# Edits to a nanobody modelled against leucyl/phenylalanyl-tRNA--protein transferase

The target is leucyl/phenylalanyl-tRNA--protein transferase from Paracoccaceae, possibly a single domain of it.

Target sequence: APLARLYAQLHRAGHAHAVDVRYDGAFAGGIFGVTLGAAFFGESMMSARTNGSKMALLWISSHLARCGFTLFDTQFLTPHLQRMGGLEIPRADYRLMLADALSRRADLSSHPLPTAGQLWQEITQTS

Starting nanobody, numbered sequentially: QVQLVETGGGSVQAGDSLTLSCAASERISGAVFVGWYRQVPGKEREPVAALNVIMGGTNYADSVEGRFTISRDNAKNTMYLRMSSLKPEDTAVYYCAATALSEDGEFTDYWGQGTQVTVSS

All structures and binding outcomes here are computed predictions, not measurements.

## T58I

Binder Thr58, in CDR2, has no steady contact with the target. With T58I, predicted affinity is maintained. The new isoleucine only grazes target Ile89, probably too lightly to matter, while binder Glu65 loses its contacts with target Arg91 and Ala92. The edit is not kept.

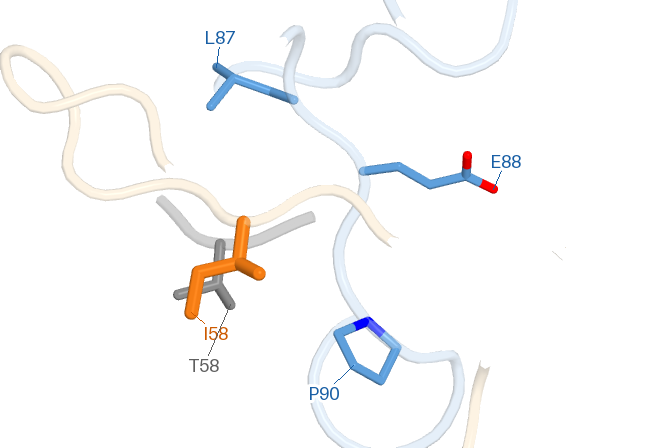
T58I near target Leu87, Glu88 and Pro90, with the old side chain gray, the new one orange and target residues blue. Only one of the repeated predictions is pictured each time, with dashes for its possible hydrogen bonds; only those that persist from model to model count as bonds in the text.

## R27S

Binder Arg27, in CDR1, hydrogen-bonds to the target backbone at Thr124 and Ser127. The R27S mutant, modelled in complex with the target, is seemingly a weaker binder. Its position on the target is uncertain, but serine is probably too short to reach the carbonyls available to arginine. Arg27 stays.

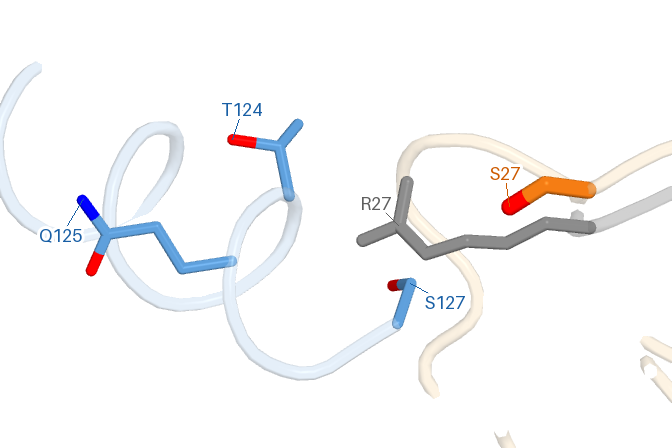
R27S beside target Thr124, Gln125 and Ser127.

## A31L, I54S, N59M and F107D

Binder Ala31 (CDR1) brushes target Ile123 and Ser127. In CDR2, Ile54 rests against target Ser61, Ser62 and Ile123, and Asn59 against Leu87 and Glu88. Phe107 (CDR3) lies on target Asn51, Lys54, Met55 and Leu58. Compared with the parent sequence, these edits produce far looser predicted binding and are discarded. The mutant cannot be placed reliably. Replacing two hydrophobic contact residues with small polar or charged ones is a plausible cause, though no edit is isolated.

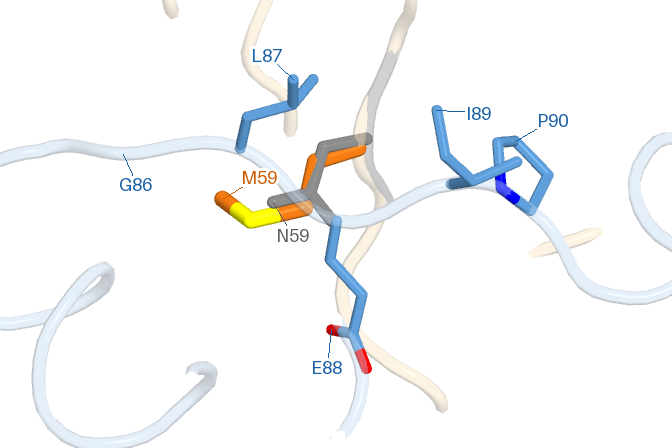
N59M, superimposed on the parent's pose, near target Leu87, Glu88 and Ile89.

## F107Y

This edit adds a hydroxyl to the binder ring that meets target Asn51, Lys54, Met55 and Leu58. Predicted affinity worsens, so Phe107 stays. No dependable arrangement of the complex emerges. The site may lack room for the hydroxyl, or bury it without a hydrogen-bonding partner.

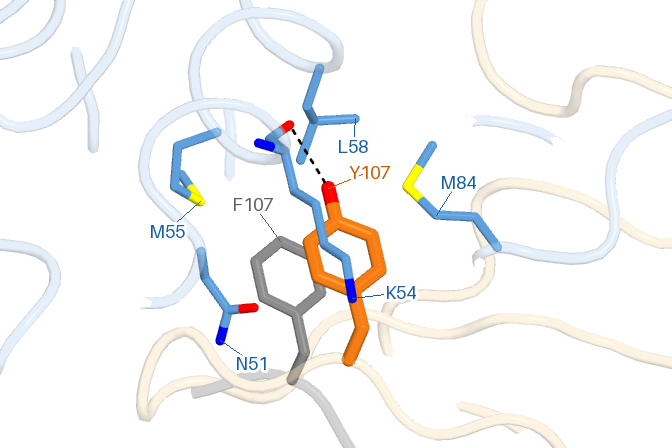
F107Y among target Asn51, Lys54, Met55, Leu58 and Met84.

## N59S

Binder Asn59 lies along the target loop at Leu87 and Glu88. In the model, the N59S mutant seems no different as a binder. Serine keeps both contacts and adds a hydrogen bond to the Leu87 backbone, which may simply replace one to water. The parent sequence is retained.

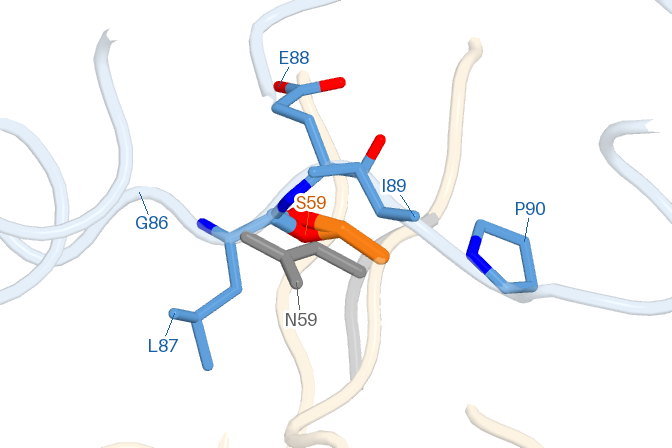
N59S alongside target Gly86 through Pro90.

## V32L

Binder Val32, in CDR1, touches target Leu58 and Ile123. V32L gives predicted binding equivalent to that of the parent sequence and is not adopted. Leucine keeps Leu58 but loses Ile123. Binder Ser29, Ile54 and Leu101 gain contacts with target Thr124, Leu58 and Ile123, respectively, while binder Phe33 leaves Leu58. The extra bulk seems to redistribute packing without improving it.

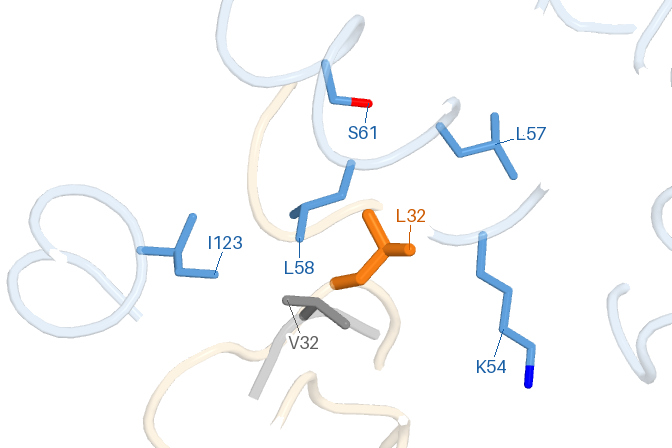
V32L near target Leu57, Leu58 and Ile123.

## R27F, I28L, L101G and F107W

These edits replace the binder's hydrogen-bonding Arg27, its neighbor Ile28, which skims target Ser127, and two CDR3 residues: Leu101, against target Met55 and Trp120, and Phe107, against the Lys54 helix. Predicted affinity falls sharply, and the set is dropped. The binding geometry is unresolved. Lost hydrogen bonds, a cavity left by glycine and an oversized tryptophan could each contribute.

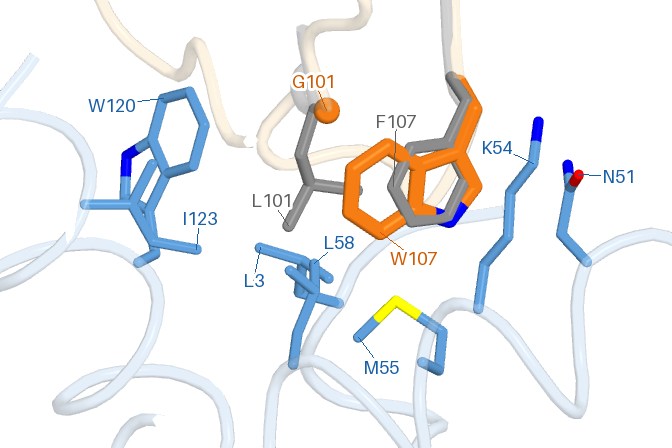
F107W and L101G, overlaid on the parent's pose, with target Lys54, Met55, Leu58 and Trp120.

## I54Q, N59Y, E106K and F107Y

Binder Ile54 contacts target Ser61, Ser62 and Ile123, Asn59 contacts Leu87 and Glu88, and Phe107 covers Met55 and Leu58. Binder Glu106, in CDR3, only just reaches target Ala1 and Asn51. The modelled mutant appears to be a much weaker binder, with no trustworthy placement, and is not kept. F107Y is unfavorable alone, and the larger loss here suggests that the other edits add to its cost.

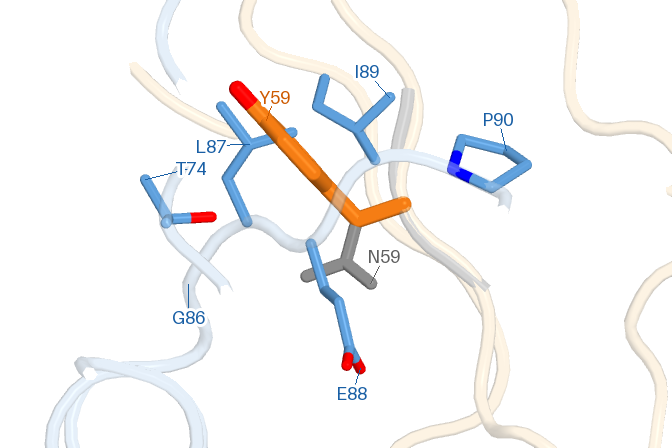
N59Y, laid onto the parent's pose, near target Thr74, Leu87, Glu88 and Ile89.

## S29G, V32A, A50G and L101E

Binder Ser29 (CDR1) lightly touches target Thr124 and Ser127, as Ala50 (CDR2) does Gly86 and Leu87. Binder Val32 meets target Leu58 and Ile123, and Leu101 meets Met55 and Trp120. Together the edits produce far looser predicted binding than the parent sequence, which stands. New contacts cannot be assigned. Trimming side chains while placing a carboxylate against a hydrophobic surface is likely costly, but the effects cannot be separated.

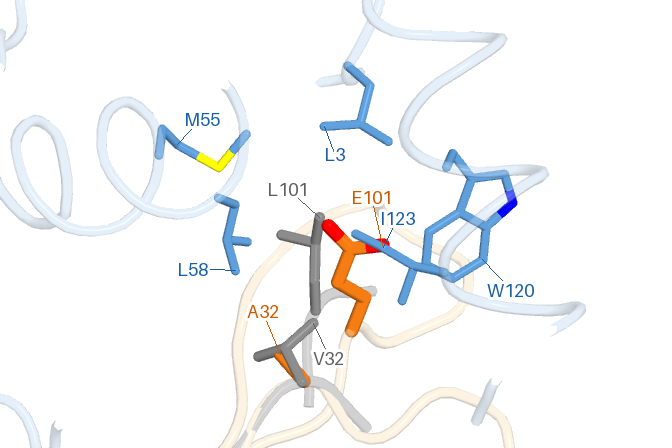
L101E and V32A, superimposed on the parent's pose, near target Met55, Leu58, Trp120 and Ile123.

## S29E

Binder Ser29 makes only glancing contact with Thr124 and Ser127 at the target's C-terminus. With S29E, predicted affinity improves, and this mutant becomes the parent sequence. Glutamate settles against Thr124, and binder framework Arg72 gains a hydrogen bond to the target Thr126 backbone.

A firmer hold on this end of the target may be responsible, but the contacts explain the gain only partly. Binder Met55 loses target Phe72, and binder Glu65 leaves target Arg91 and Ala92 and approaches the like-charged Asp93.

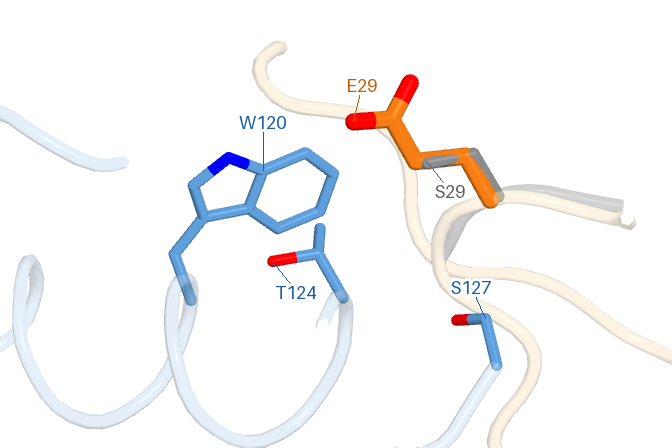
S29E near target Trp120, Thr124 and Ser127.

## I54Q, S102T, G105Y and F107W

Binder Ile54 sits against the target's Ser61 helix. In CDR3, Ser102 grazes target Leu3 and Trp120, the Gly105 backbone hydrogen-bonds to Asn51, and Phe107 now contacts Asn51, Lys54, Leu58, Met84 and Gly85. Modelled with the target, this mutant is seemingly a weaker binder and is set aside. Its pose is uncertain. Glutamine may suit the position less well than hydrophobic isoleucine, or the larger aromatics may distort CDR3.

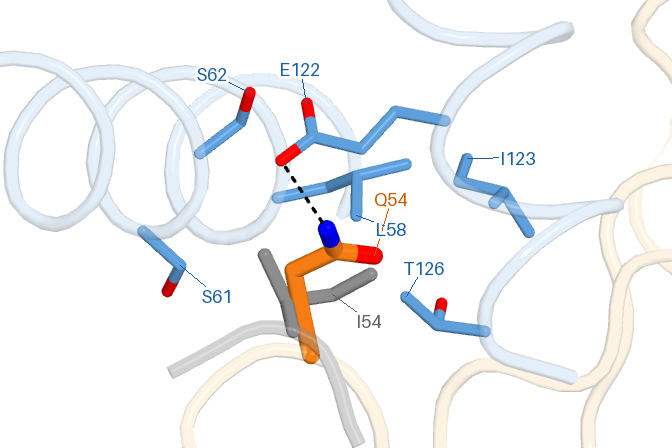
I54Q among target Leu58, Ser61, Ser62, Ile123 and Thr126.

## M55F

Binder Met55, in CDR2, touches target Ser61, Leu64 and Ala65. Compared with the parent sequence, M55F produces far tighter predicted binding and is carried forward. Phenylalanine keeps those helix contacts and extends to target Phe69, Thr70, Leu71 and Phe72 in the adjoining loop and strand. The broad, rigid ring probably fills this largely hydrophobic site better than flexible methionine. Elsewhere, binder Leu101 gains contact with target Trp120, and binder Asn59 loses target Ile89.

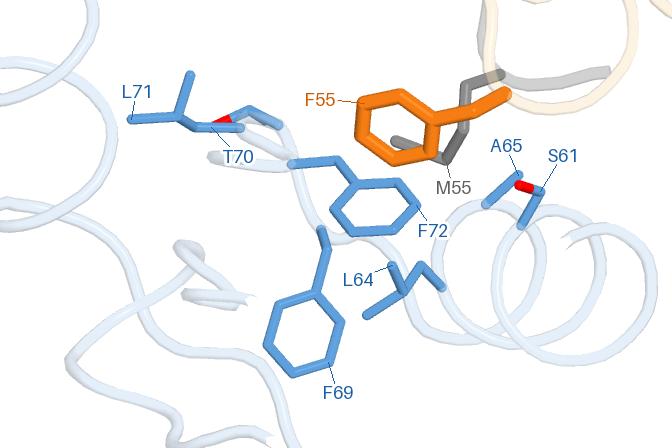
M55F with target Ser61, Leu64, Ala65 and Phe69 through Phe72.

## E103R

Binder Glu103, in CDR3, leans on target Trp120. Predicted affinity is unchanged by E103R, and the edit is not adopted here. Arginine also lies against Trp120, suggesting that the long side chain matters more than its charge. Binder Phe33 loses target Met84, and binder Leu101 loses target Leu3.

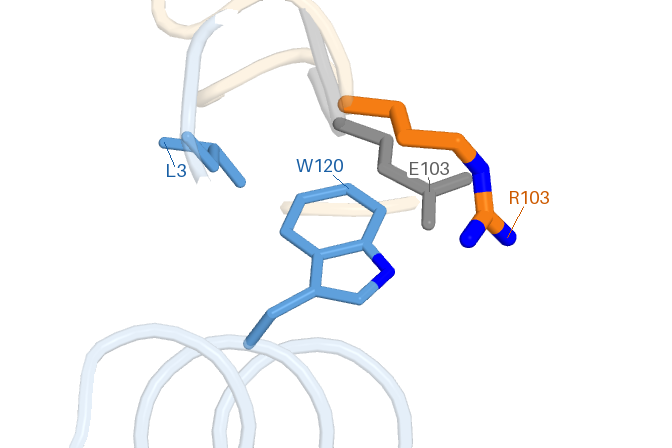
E103R beside target Leu3 and Trp120.

## F33K

Binder Phe33, in CDR1, contacts target Leu57, Leu58 and Met84. The F33K mutant appears in the model to be a weaker binder, so Phe33 stays. Lysine leaves that hydrophobic patch and only brushes target Leu87, and binder Asn52 loses its hydrogen bond to target Ser61. A repulsion between binder Asp62 and target Glu88 disappears, but this apparently cannot offset the lost packing.

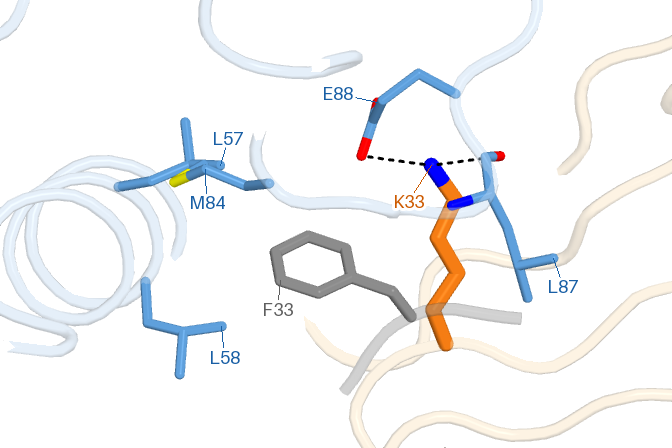
F33K near target Leu57, Leu58, Met84 and Leu87.

## E29R, F55M, T99W and E103R

Binder Glu29 rests on target Thr124, Phe55 occupies the site between target Ser61 and Phe72, and Glu103 touches target Trp120. Thr99, in CDR3, has no persistent contact. Relative to the parent sequence, the edits produce far looser predicted binding and are discarded. The complex is poorly defined. Undoing M55F probably accounts for much of the loss, and E103R is neutral alone, while the shares of E29R and T99W are unknown.

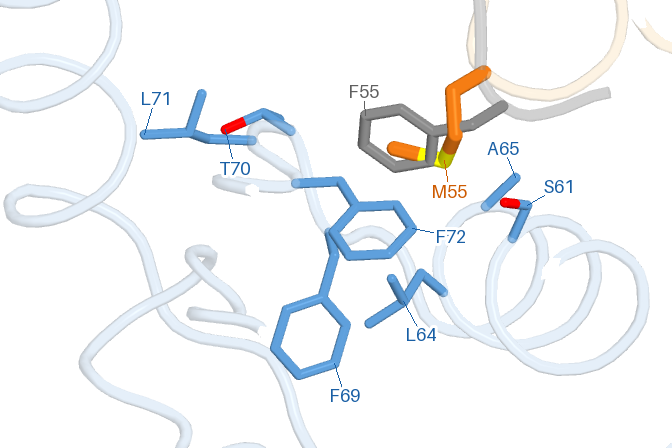
F55M with target Ser61, Leu64, Ala65, Phe69 and Phe72.

## G57S, T99E, E103R and T108Y

Binder Gly57 (CDR2), Thr99 and Thr108 (both CDR3) have no steady target contacts, while Glu103 lies against target Trp120. Predicted affinity improves, and all four edits are kept. Glu99 contacts target Lys54 and forms a salt bridge with it, Arg103 stays on Trp120, and Ser57 and Tyr108 make no lasting contact. Binder framework Tyr37 now touches target Arg83 and hydrogen-bonds to its backbone, while binder Leu101 loses target Leu3. The salt bridge is a plausible source of the gain, but T99E is not tested alone.

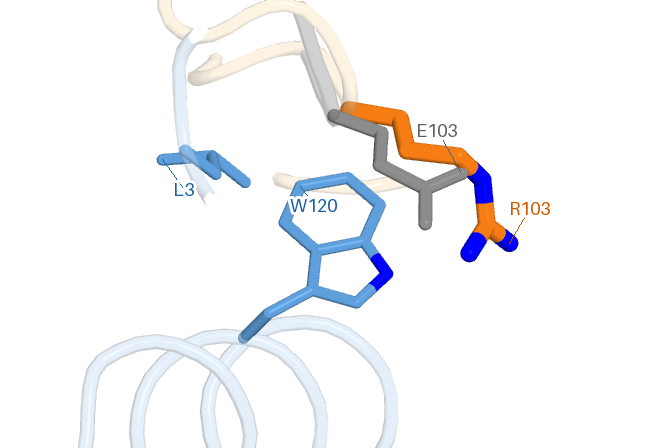
E103R in the combined mutant, beside target Leu3 and Trp120.

## The resulting design

The best design carries S29E, M55F, G57S, T99E, E103R and T108Y. It has a confidently modelled interface and is predicted to bind far more tightly than the starting nanobody.

Final sequence: QVQLVETGGGSVQAGDSLTLSCAASERIEGAVFVGWYRQVPGKEREPVAALNVIFGSTNYADSVEGRFTISRDNAKNTMYLRMSSLKPEDTAVYYCAAEALSRDGEFYDYWGQGTQVTVSS

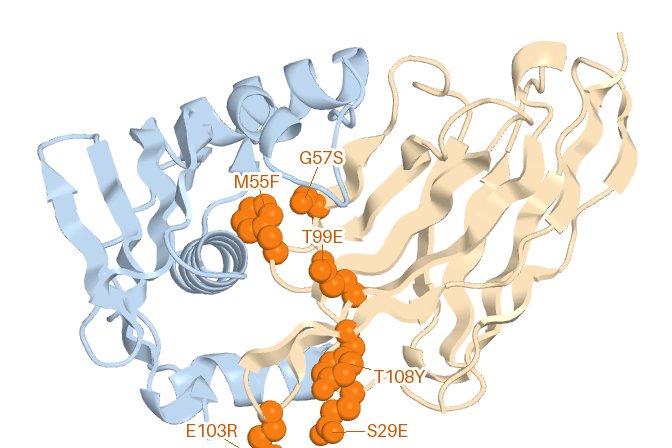
The whole final complex, with the target pale blue, the binder pale orange and side chains that differ from the start as orange spheres.

## What the predictions favor for this target

The predictions favor hydrophobic side chains along the target helix from Lys54 to Ala65. The clearest preference is phenylalanine at binder position 55, reaching from target Leu64 to Phe72. Binder Phe33 covers target Leu57, Leu58 and Met84, and Phe107 covers Met55 and Leu58. Aliphatic residues at binder positions 32, 54 and 101 extend the packing to target Ile123 and Trp120, although evidence for the last two comes only from contacts and combined edits.

Around this core, the models favor binder Arg27 for hydrogen bonds to the target's C-terminus, Glu29 against target Thr124 and, less certainly, Glu99 opposite target Lys54. Binder Asn52 hydrogen-bonds to target Ser61, and binder Asp109 pairs with target Arg83, but neither is varied. Binder positions 58, 59 and 103 tolerate the single edits tried.

The predictions disfavor shortening binder Arg27 to serine, putting lysine in place of Phe33 and adding even a hydroxyl to Phe107. Every combination that replaces a hydrophobic contact at position 54, 55, 101 or 107 is also predicted to weaken binding.